# Nanobody swaps against a DUF2188 domain-containing protein

The target was a DUF2188 domain-containing protein from the Terrabacteria group.

Target sequence: MAPSFEVWQSPGGKRWAGEDQEEAMLVARRSRRAGTVTELAEVFNPSGELRLRRLAHFDDRVRADRPL

Starting nanobody, numbered sequentially along the chain: DVQLVESGGGLVQAGGSLRLSCAASGFTVGTNSMYWGRQAPGKGREWVSGIIAFGNSTYYASSVKGRFTISRDNAKNTLYLQMNNLKPEDTALYYCATVGPSPSSDGLIRIYWGQGTQVTVSS

Computed backbone of the complex, before any changes:
């Protein structure tokens, strides 16, 4: 089974899916937004079972503006 | 909530055909990667076929390639597995799976599995 890659964002949901890891990483980086969590995961089958592997995790929820 | 409900399994003679269905709710089949897996008695769970979100890319385990066809009908929000030239070794519980949002705050996604539909192929 060839691996697949998923880019997810919260809030927002799934941003992208495909076969190209380099494209997936580019999309993950470009999807980053303040107040969101962006994640790139690989769905793969190295031993005959589906597995998830987190390849990137961008937590932008704590990028609050300076206090008044 | 993500729900996956398989149907279409049964008893069939070797060389026969079945079409499995996976009715999905809580998400859109066309915009999610979808997978078929199976578990034979006394064995681990193995993947069978997959179809990538947003595209036409499909994948098959070598043991089923050329005999099984994965497809989806977005209007019915349903995934299919057409199984032709069935063999006794295809006997298993067949289930569909998808990737969906995790309830955990530390991660965004996990794999969701259906309950499965039994396929039994007799000699």
């Amino acid at each position: 089974m060839a691996p697949s890659f998923e880019v997810w964002q919260s809030p927002g949901g799934k941003r992208w899916a495909g076969e190209d890891q380099e494209e997936a990483m580019l999309v993950a980086r470009r999807s980053r937004r303040a107040g969101t969590v962006t994640e790139l995961a690989e769905v793969f089958n190295p031993s005959g079972e589906l597995r998830l592997r987190r390849l990137a995790h961008f937590d932008d929820r704590v990028r609050a503006d300076r206090p008044l | 909530d993500v729900q996956l409900v398989e149907s279409g399994g049964g008893l069939v003679q070797a060389g026969g055909s079945l079409r499995l269905s996976c009715a999905a709710s809580g998400f859109t089949v066309g915009t999610n990667s979808m997978y078929w897996g199976r578990q034979a008695p006394g064995k681990g769970r193995e993947w069978v076929s997959g179809i990538i979100a947003f595209g036409n890319s499909t994948y098959y385990a070598s043991s089923v390639k050329g005999r099984f066809t994965i497809s989806r009908d977005n209007a019915k929000n349903t995934l299919y597995l057409q199984m032709n030239n069935l063999k006794p070794e295809d006997t298993a519980l067949y289930y569909c799976a998808t990737v969906g949002p995790s309830p955990s705050s530390d991660g965004l996604i996990r794999i969701y599995w259906g309950q499965g539909t039994q396929v039994t192929v007799s000699s």

All structures and outcomes here were computed rather than measured, so every effect on binding is a prediction.

## F54Y and S105Y

The F54Y/S105Y variant brought no predicted gain or loss, and the starting nanobody remained the parent. In CDR2, Phe54 had rested against target Lys14, Trp16 and Ala17, whereas tyrosine only grazed Lys14 and Ala17. CDR3 position 105 made no lasting contact with either side chain. The tie suggested that the phenylalanine's packing was dispensable.

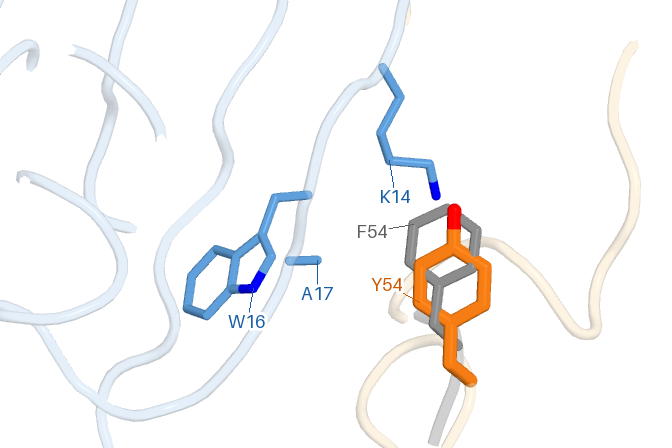
F54Y beside target Lys14, Trp16 and Ala17, with the old side chain gray, the new one orange and target residues blue. The close-ups each come from a single predicted structure, whose polar contacts are dashed; some don't hold up in repeat predictions, and the text doesn't count them.

## V99R and G107Y

Against the parent, V99R with G107Y likely lost heavily on binding. In CDR3, Val99 had packed against target Glu6 and Trp8, while Gly107 skimmed target Glu39 and Arg54. The variant could not be placed reliably on the target. Either larger side chain may have crowded the interface.

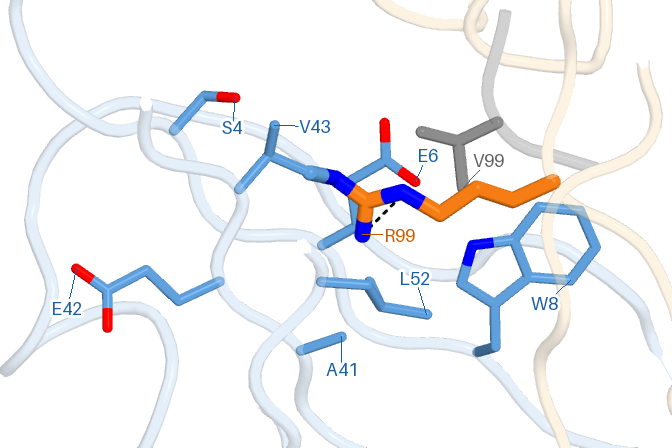
V99R among target residues including Glu6, Trp8, Val43 and Leu52.

## A97S, P101K, L108Y and R110I

Together, A97S, P101K, L108Y and R110I in CDR3 produced much looser predicted binding than the parent. Binder Leu108 had lain across target Trp8 to Ser10 and Val37 to Glu39, with a backbone hydrogen bond to Glu39. Binder Pro101 had met target Trp8, while Ala97 and Arg110 brushed target Leu50 and Leu52, respectively. No dependable pose emerged, and no single swap could be blamed.

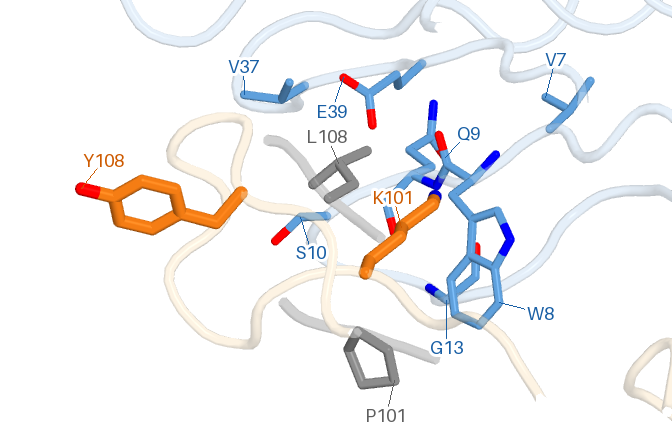
L108Y and P101K laid onto the parent's pose, near target Trp8, Ser10, Val37 and Glu39.

## S57R, G100Q, I109P and I111L

With S57R, G100Q, I109P and I111L, the modelled binder appeared to bind less tightly. Arg57 in CDR2 turned a light touch on target Glu19 into a salt bridge. In CDR3, Gln100 still only grazed target Trp8, Pro109 traded target Ala41 for Glu39, and Leu111 kept target Leu50, Arg51 and Leu52. Binder Val99 gained target Leu52, but binder Leu108 came away from target Trp8, Gln9 and Ser10, which may have outweighed the gains.

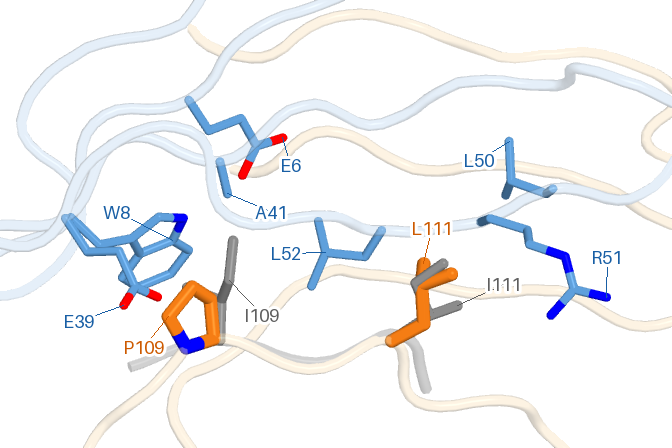
I109P and I111L with target Trp8, Glu39, Ala41 and Leu50 to Leu52.

## T31D and L108P

There was reason to expect weaker binding from T31D with L108P. Asp31 in CDR1 preserved the backbone hydrogen bond to target Lys14. Binder Pro108, however, gave up leucine's broad packing and its backbone bond to target Glu39, and CDR2 lost contact with target Ser4 and Trp16. Proline's short reach and missing backbone NH made it the likelier cause.

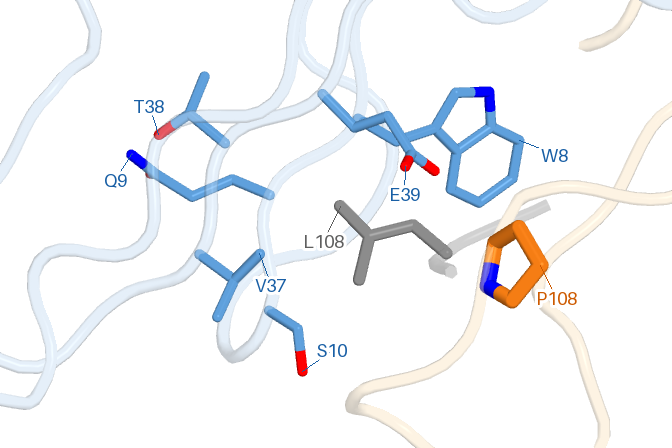
L108P with target Trp8 to Ser10 and Val37 to Glu39.

## Y35L and S57D

The Y35L/S57D variant was dropped, with far worse predicted binding and no trustworthy pose. Tyr35 in CDR1 had hydrogen-bonded to target Ser4 and packed against Val43 and Leu50, a dual role that leucine cannot fill. Binder Asp57 would also have put a negative charge near target Glu19. Either effect could have contributed.

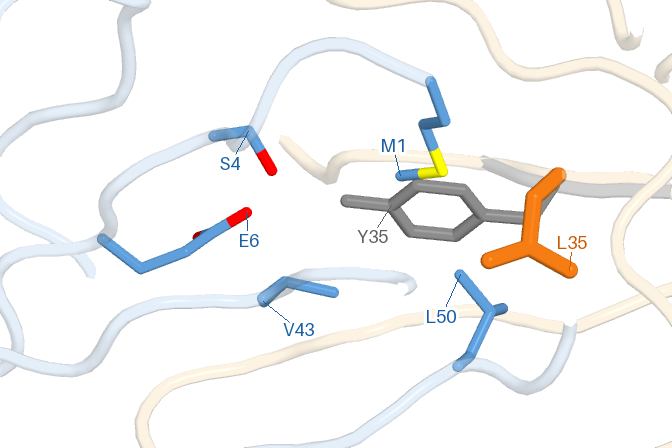
Y35L laid onto the parent's pose, near target Ser4, Val43 and Leu50.

## F54H, I109P, R110K and I111L

Against the parent, F54H, I109P, R110K and I111L likely won on binding, and this design became the parent. His54 had no stable target contact, Pro109 sat against target Trp8 and Glu39, Lys110 still brushed target Leu52, and Leu111 met target Leu50 and Arg51.

The new polar contacts arose at unchanged binder Asp106: a backbone hydrogen bond to target Ser10 and a salt bridge to Arg61. A resettled CDR3 may thus have offset lost contacts with target Glu6, Trp8 and Ala17. I109P and I111L had also appeared in a losing design, so the accompanying swaps mattered.

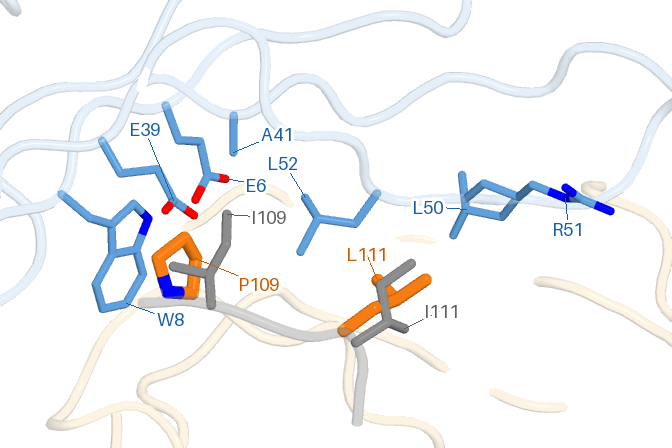
I109P and I111L beside target Trp8, Glu39, Ala41 and Leu50 to Leu52.

## P101W

P101W, compared with the new parent, produced much looser predicted binding. The tryptophan kept proline's contact with target Trp8 and reached Ser10 as well. Meanwhile, binder Asp106 lost its bond to target Ser10, and binder Leu108 lost target Ser10 and Val37. The bulky ring apparently made its contact at the expense of its CDR3 neighbours.

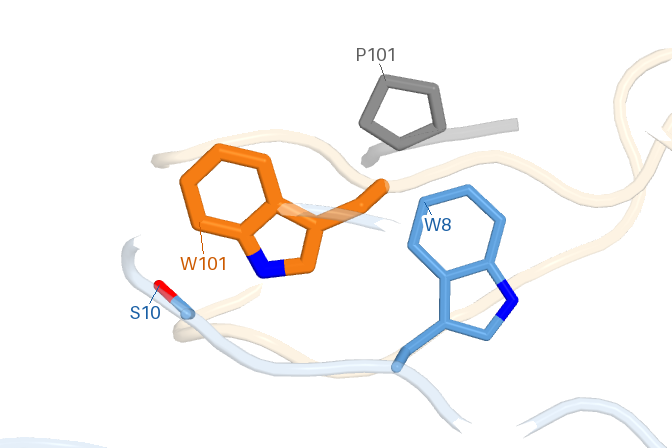
P101W with target Trp8 and Ser10.

## Y59V and G100D

With Y59V and G100D, the binder was predicted to bind far less tightly, and its position on the target became uncertain. Tyr59 in CDR2 had packed against and hydrogen-bonded to target Glu19, and valine offers no donor for that bond. Binder Asp100 also added bulk and charge where glycine had skimmed target Trp8.

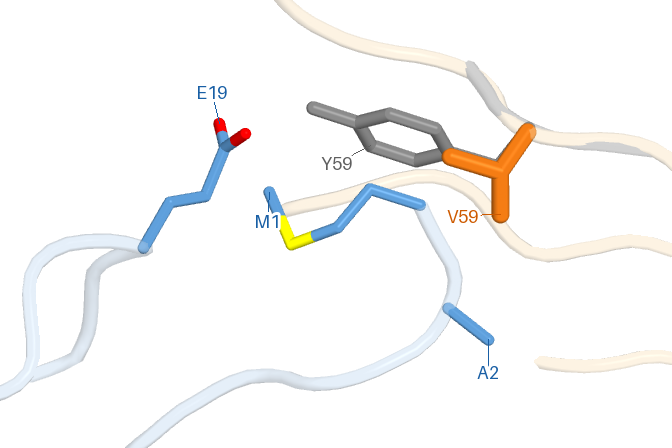
Y59V laid onto the parent's pose, near target Met1, Ala2 and Glu19.

## Y59H

There was reason to expect that Y59H made binding stronger, and it was carried forward. Histidine only lightly touched target Ala2 and Glu19, where tyrosine had made a hydrogen bond to Glu19. The contacts did not explain the gain.

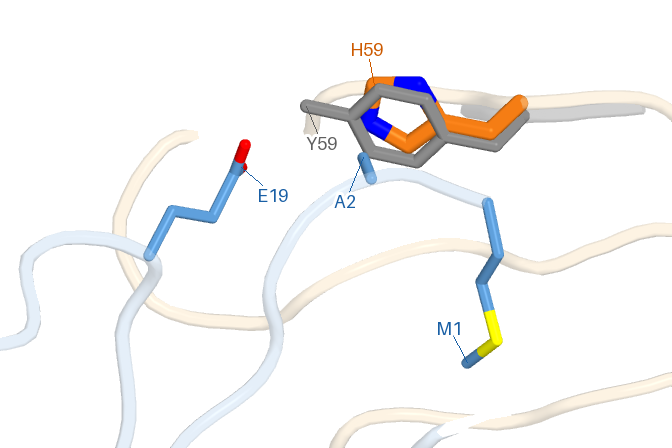
Y59H with target Met1, Ala2 and Glu19.

## T31Y, N32D, D106Y and L108A

The T31Y/N32D/D106Y/L108A variant was set aside, as it was predicted to bind worse. In CDR1, Tyr31 kept the backbone bond to target Lys14, and Asp32 replaced a hydrogen bond to that lysine with a salt bridge. In CDR3, Tyr106 exchanged the salt bridge to target Arg61 for a hydrogen bond and packing, while Ala108 no longer reached target Ser10 or Val37. The CDR3 losses plausibly dominated.

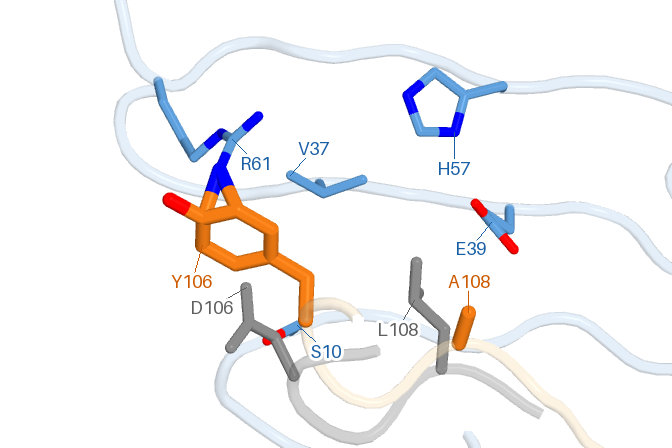
D106Y and L108A with target Ser10, Val37, Glu39, His57 and Arg61.

## N32S and S33N

Against the parent, N32S with S33N likely won on binding, and both CDR1 swaps were kept. Ser32 preserved the hydrogen bond to target Lys14. Where Ser33 had hardly reached target Glu6, the longer Asn33 hydrogen-bonded to it and to the backbone of target Phe5, and packed against Ala17. Binder Ala53 and His54 also gained packing. An amide suits the polar groups of this target strand, making Asn33 a plausible contributor, though it was not tested alone.

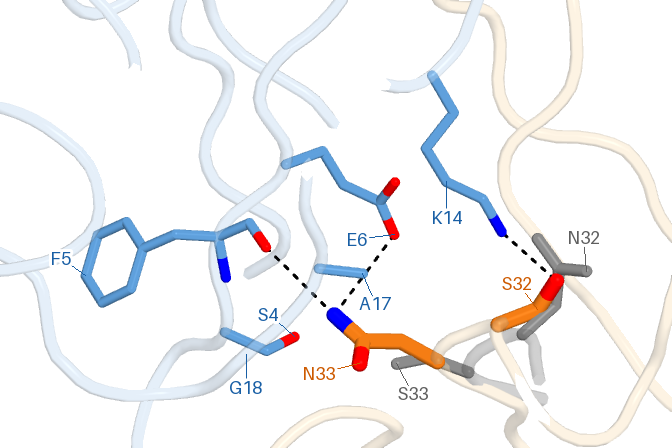
S33N and N32S with target Phe5, Glu6, Lys14 and Ala17.

## S32W

S32W produced looser predicted binding than the parent. Tryptophan lay against target Trp8 and Lys14 but lacked serine's hydrogen bond to the lysine. Binder Asn33 and His54 also came off target Ala17 and Trp16, respectively. A small polar partner seemed to suit target Lys14 better than a large ring.

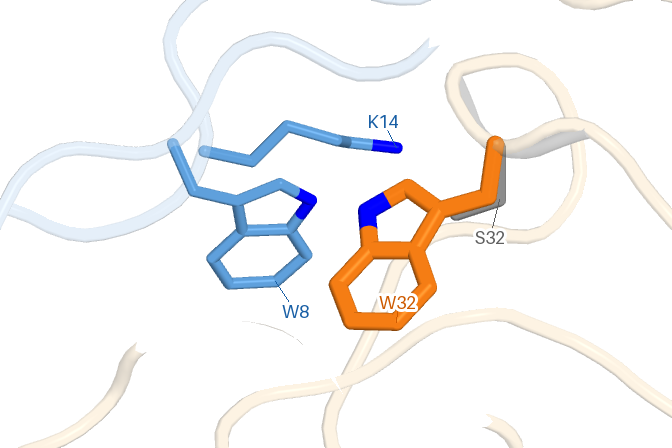
S32W with target Trp8 and Lys14.

## P101R

With P101R, the modelled binder appeared to bind about as tightly, so the parent kept proline. Arginine maintained the packing against target Trp8, while binder Leu108 traded target Ser10 for Glu39. Its flexible chain may have fitted where the rigid tryptophan ring had disturbed the loop.

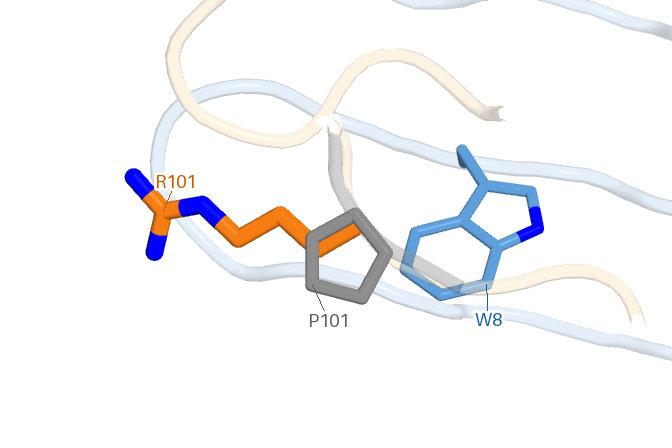
P101R with target Trp8.

## G100N and P109E

There was reason to expect much weaker binding from G100N with P109E, which gave no reliable pose. Binder Pro109 had packed against target Trp8 and Glu39, with Gly100 just touching the same tryptophan. Glutamate may have loosened the loop or repelled target Glu39, or the binder may have lacked room for Asn100.

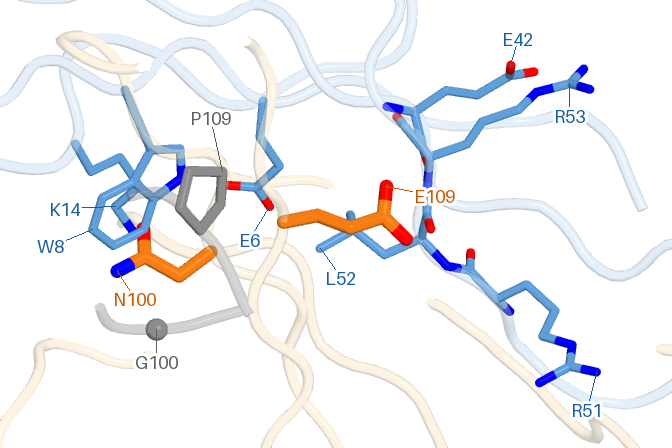
P109E and G100N laid onto the parent's pose, near target Glu6, Trp8, Arg51 and Leu52.

## G55S and K110S

The G55S/K110S variant was a keeper, predicted to bind better, and became the parent. CDR2 position 55 stayed clear of the target, and Ser110 brushed target Leu52 as lysine had. Neighbouring binder Leu111 gained packing against that leucine, while binder Asn33 and His54 lost target Ala17 and Trp16. The added hydrophobic contact may have helped, but neither serine's own contacts explained the result.

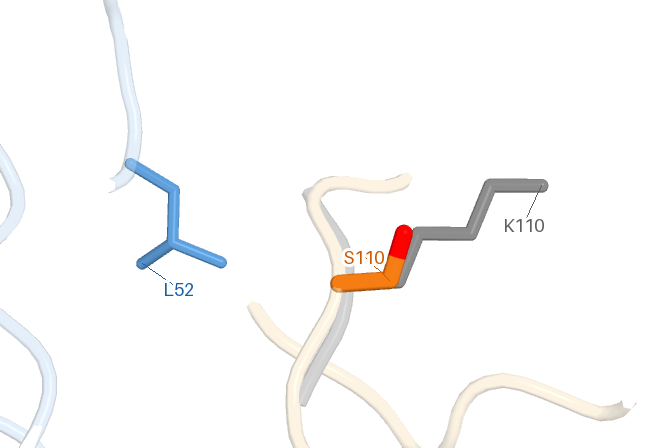
K110S with target Leu52.

## N33Q and S57G

Against the parent, N33Q with S57G likely lost on binding by a wide margin. Binder Gln33, one methylene longer than asparagine, lay against target Ala17 and made neither hydrogen bond to Phe5 or Glu6. Binder Gly57 removed the hydrogen bond that serine had by then formed with target Glu19. Both swaps cost polar contacts, and their effects could not be separated.

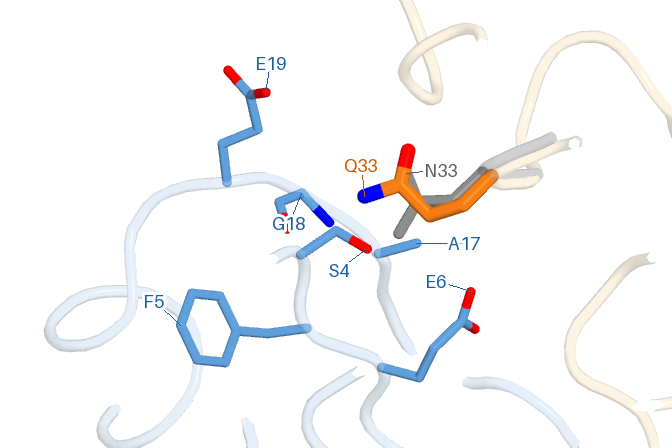
N33Q with target Phe5, Glu6, Ala17 and Glu19.

## G100Y, L108I, S110R and L111Q

G100Y, L108I, S110R and L111Q together produced far looser predicted binding, with no well-defined placement on the target. Binder Leu108 had covered target Ser10, Val37 and Glu39, and Leu111 had covered target Leu50 to Leu52. Binder Gly100 and Ser110 had made only glancing contacts. Possible causes included polar glutamine facing the target's leucines, altered branching at 108 and added bulk at 100.

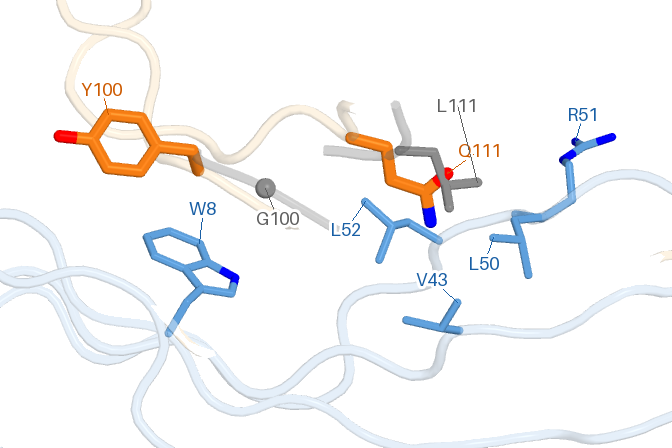
L111Q and G100Y laid onto the parent's pose, near target Trp8, Val43 and Leu50 to Leu52.

## T31S and P101E

With T31S and P101E, the modelled binder appeared to bind much less tightly. Its pose shifted, Ser31 lost the backbone bond to target Lys14, and His59 lost a hydrogen bond it had acquired with target Glu19. Binder Glu101 still met target Trp8. Since arginine had been tolerated there, negative charge was a possible cause, although T31S could not be excluded.

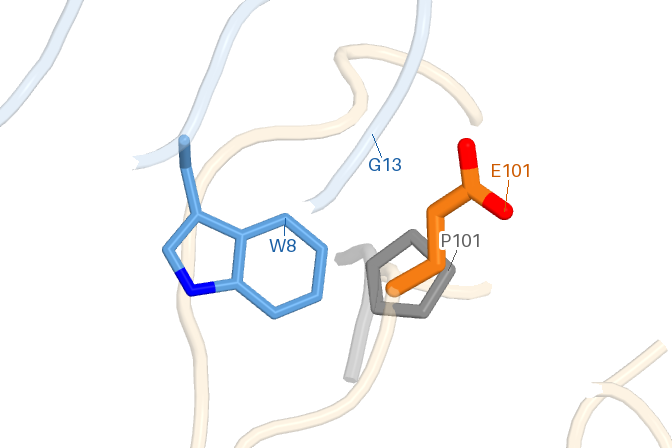
P101E with target Trp8 and Gly13.

## The final design

The best design was the one made by G55S and K110S, and it was predicted to bind far better than the start. Overall, it carried N32S, S33N, F54H, G55S, Y59H, I109P, R110S and I111L.

Final sequence: DVQLVESGGGLVQAGGSLRLSCAASGFTVGTSNMYWGRQAPGKGREWVSGIIAHSNSTHYASSVKGRFTISRDNAKNTLYLQMNNLKPEDTALYYCATVGPSPSSDGLPSLYWGQGTQVTVSS

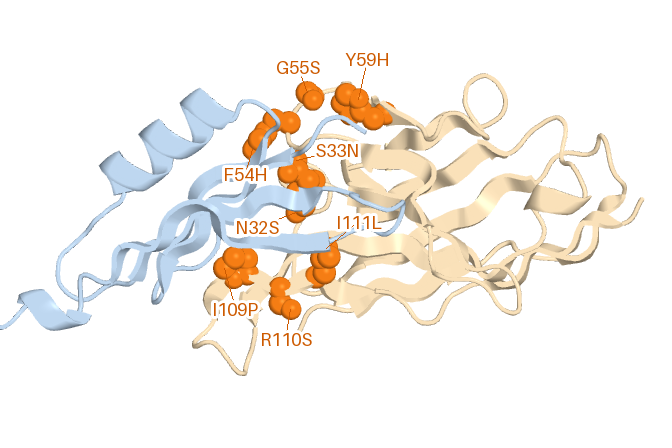
The final complex, with the target pale blue, the binder pale orange and side chains that differ from the start as orange spheres.

## What this target wants from a binder

The predictions favored a CDR3 with moderately sized nonpolar side chains: Val99, Pro101 and Pro109 around target Trp8, Leu108 across target Ser10, Val37 and Glu39, and Leu111 along target Leu50 to Leu52. Binder Asp106 complemented target Arg61. Binder Tyr35 and framework Trp47 and Trp113 supplied aromatic packing around target Leu50, though neither tryptophan was varied.

In CDR1 and CDR2, the favored designs had polar groups of suitable length: Ser32 and a backbone bond at Thr31 for target Lys14, Asn33 for target Phe5 and Glu6, and Ser57 and His59 for target Glu19. Only Y59H improved predicted binding as a lone swap.

The predictions most directly disfavored tryptophan at binder positions 32 and 101, where new packing came with losses nearby. Every design that replaced binder Gly100 or Leu108 also fared worse, as did those with acidic residues at 57, 101 or 109, although always alongside other swaps. Designs that added a salt bridge but lost much of Leu108's packing fell behind, so the predictions favored protecting the fit of CDR3 while refining the hydrogen bonds of the other loops.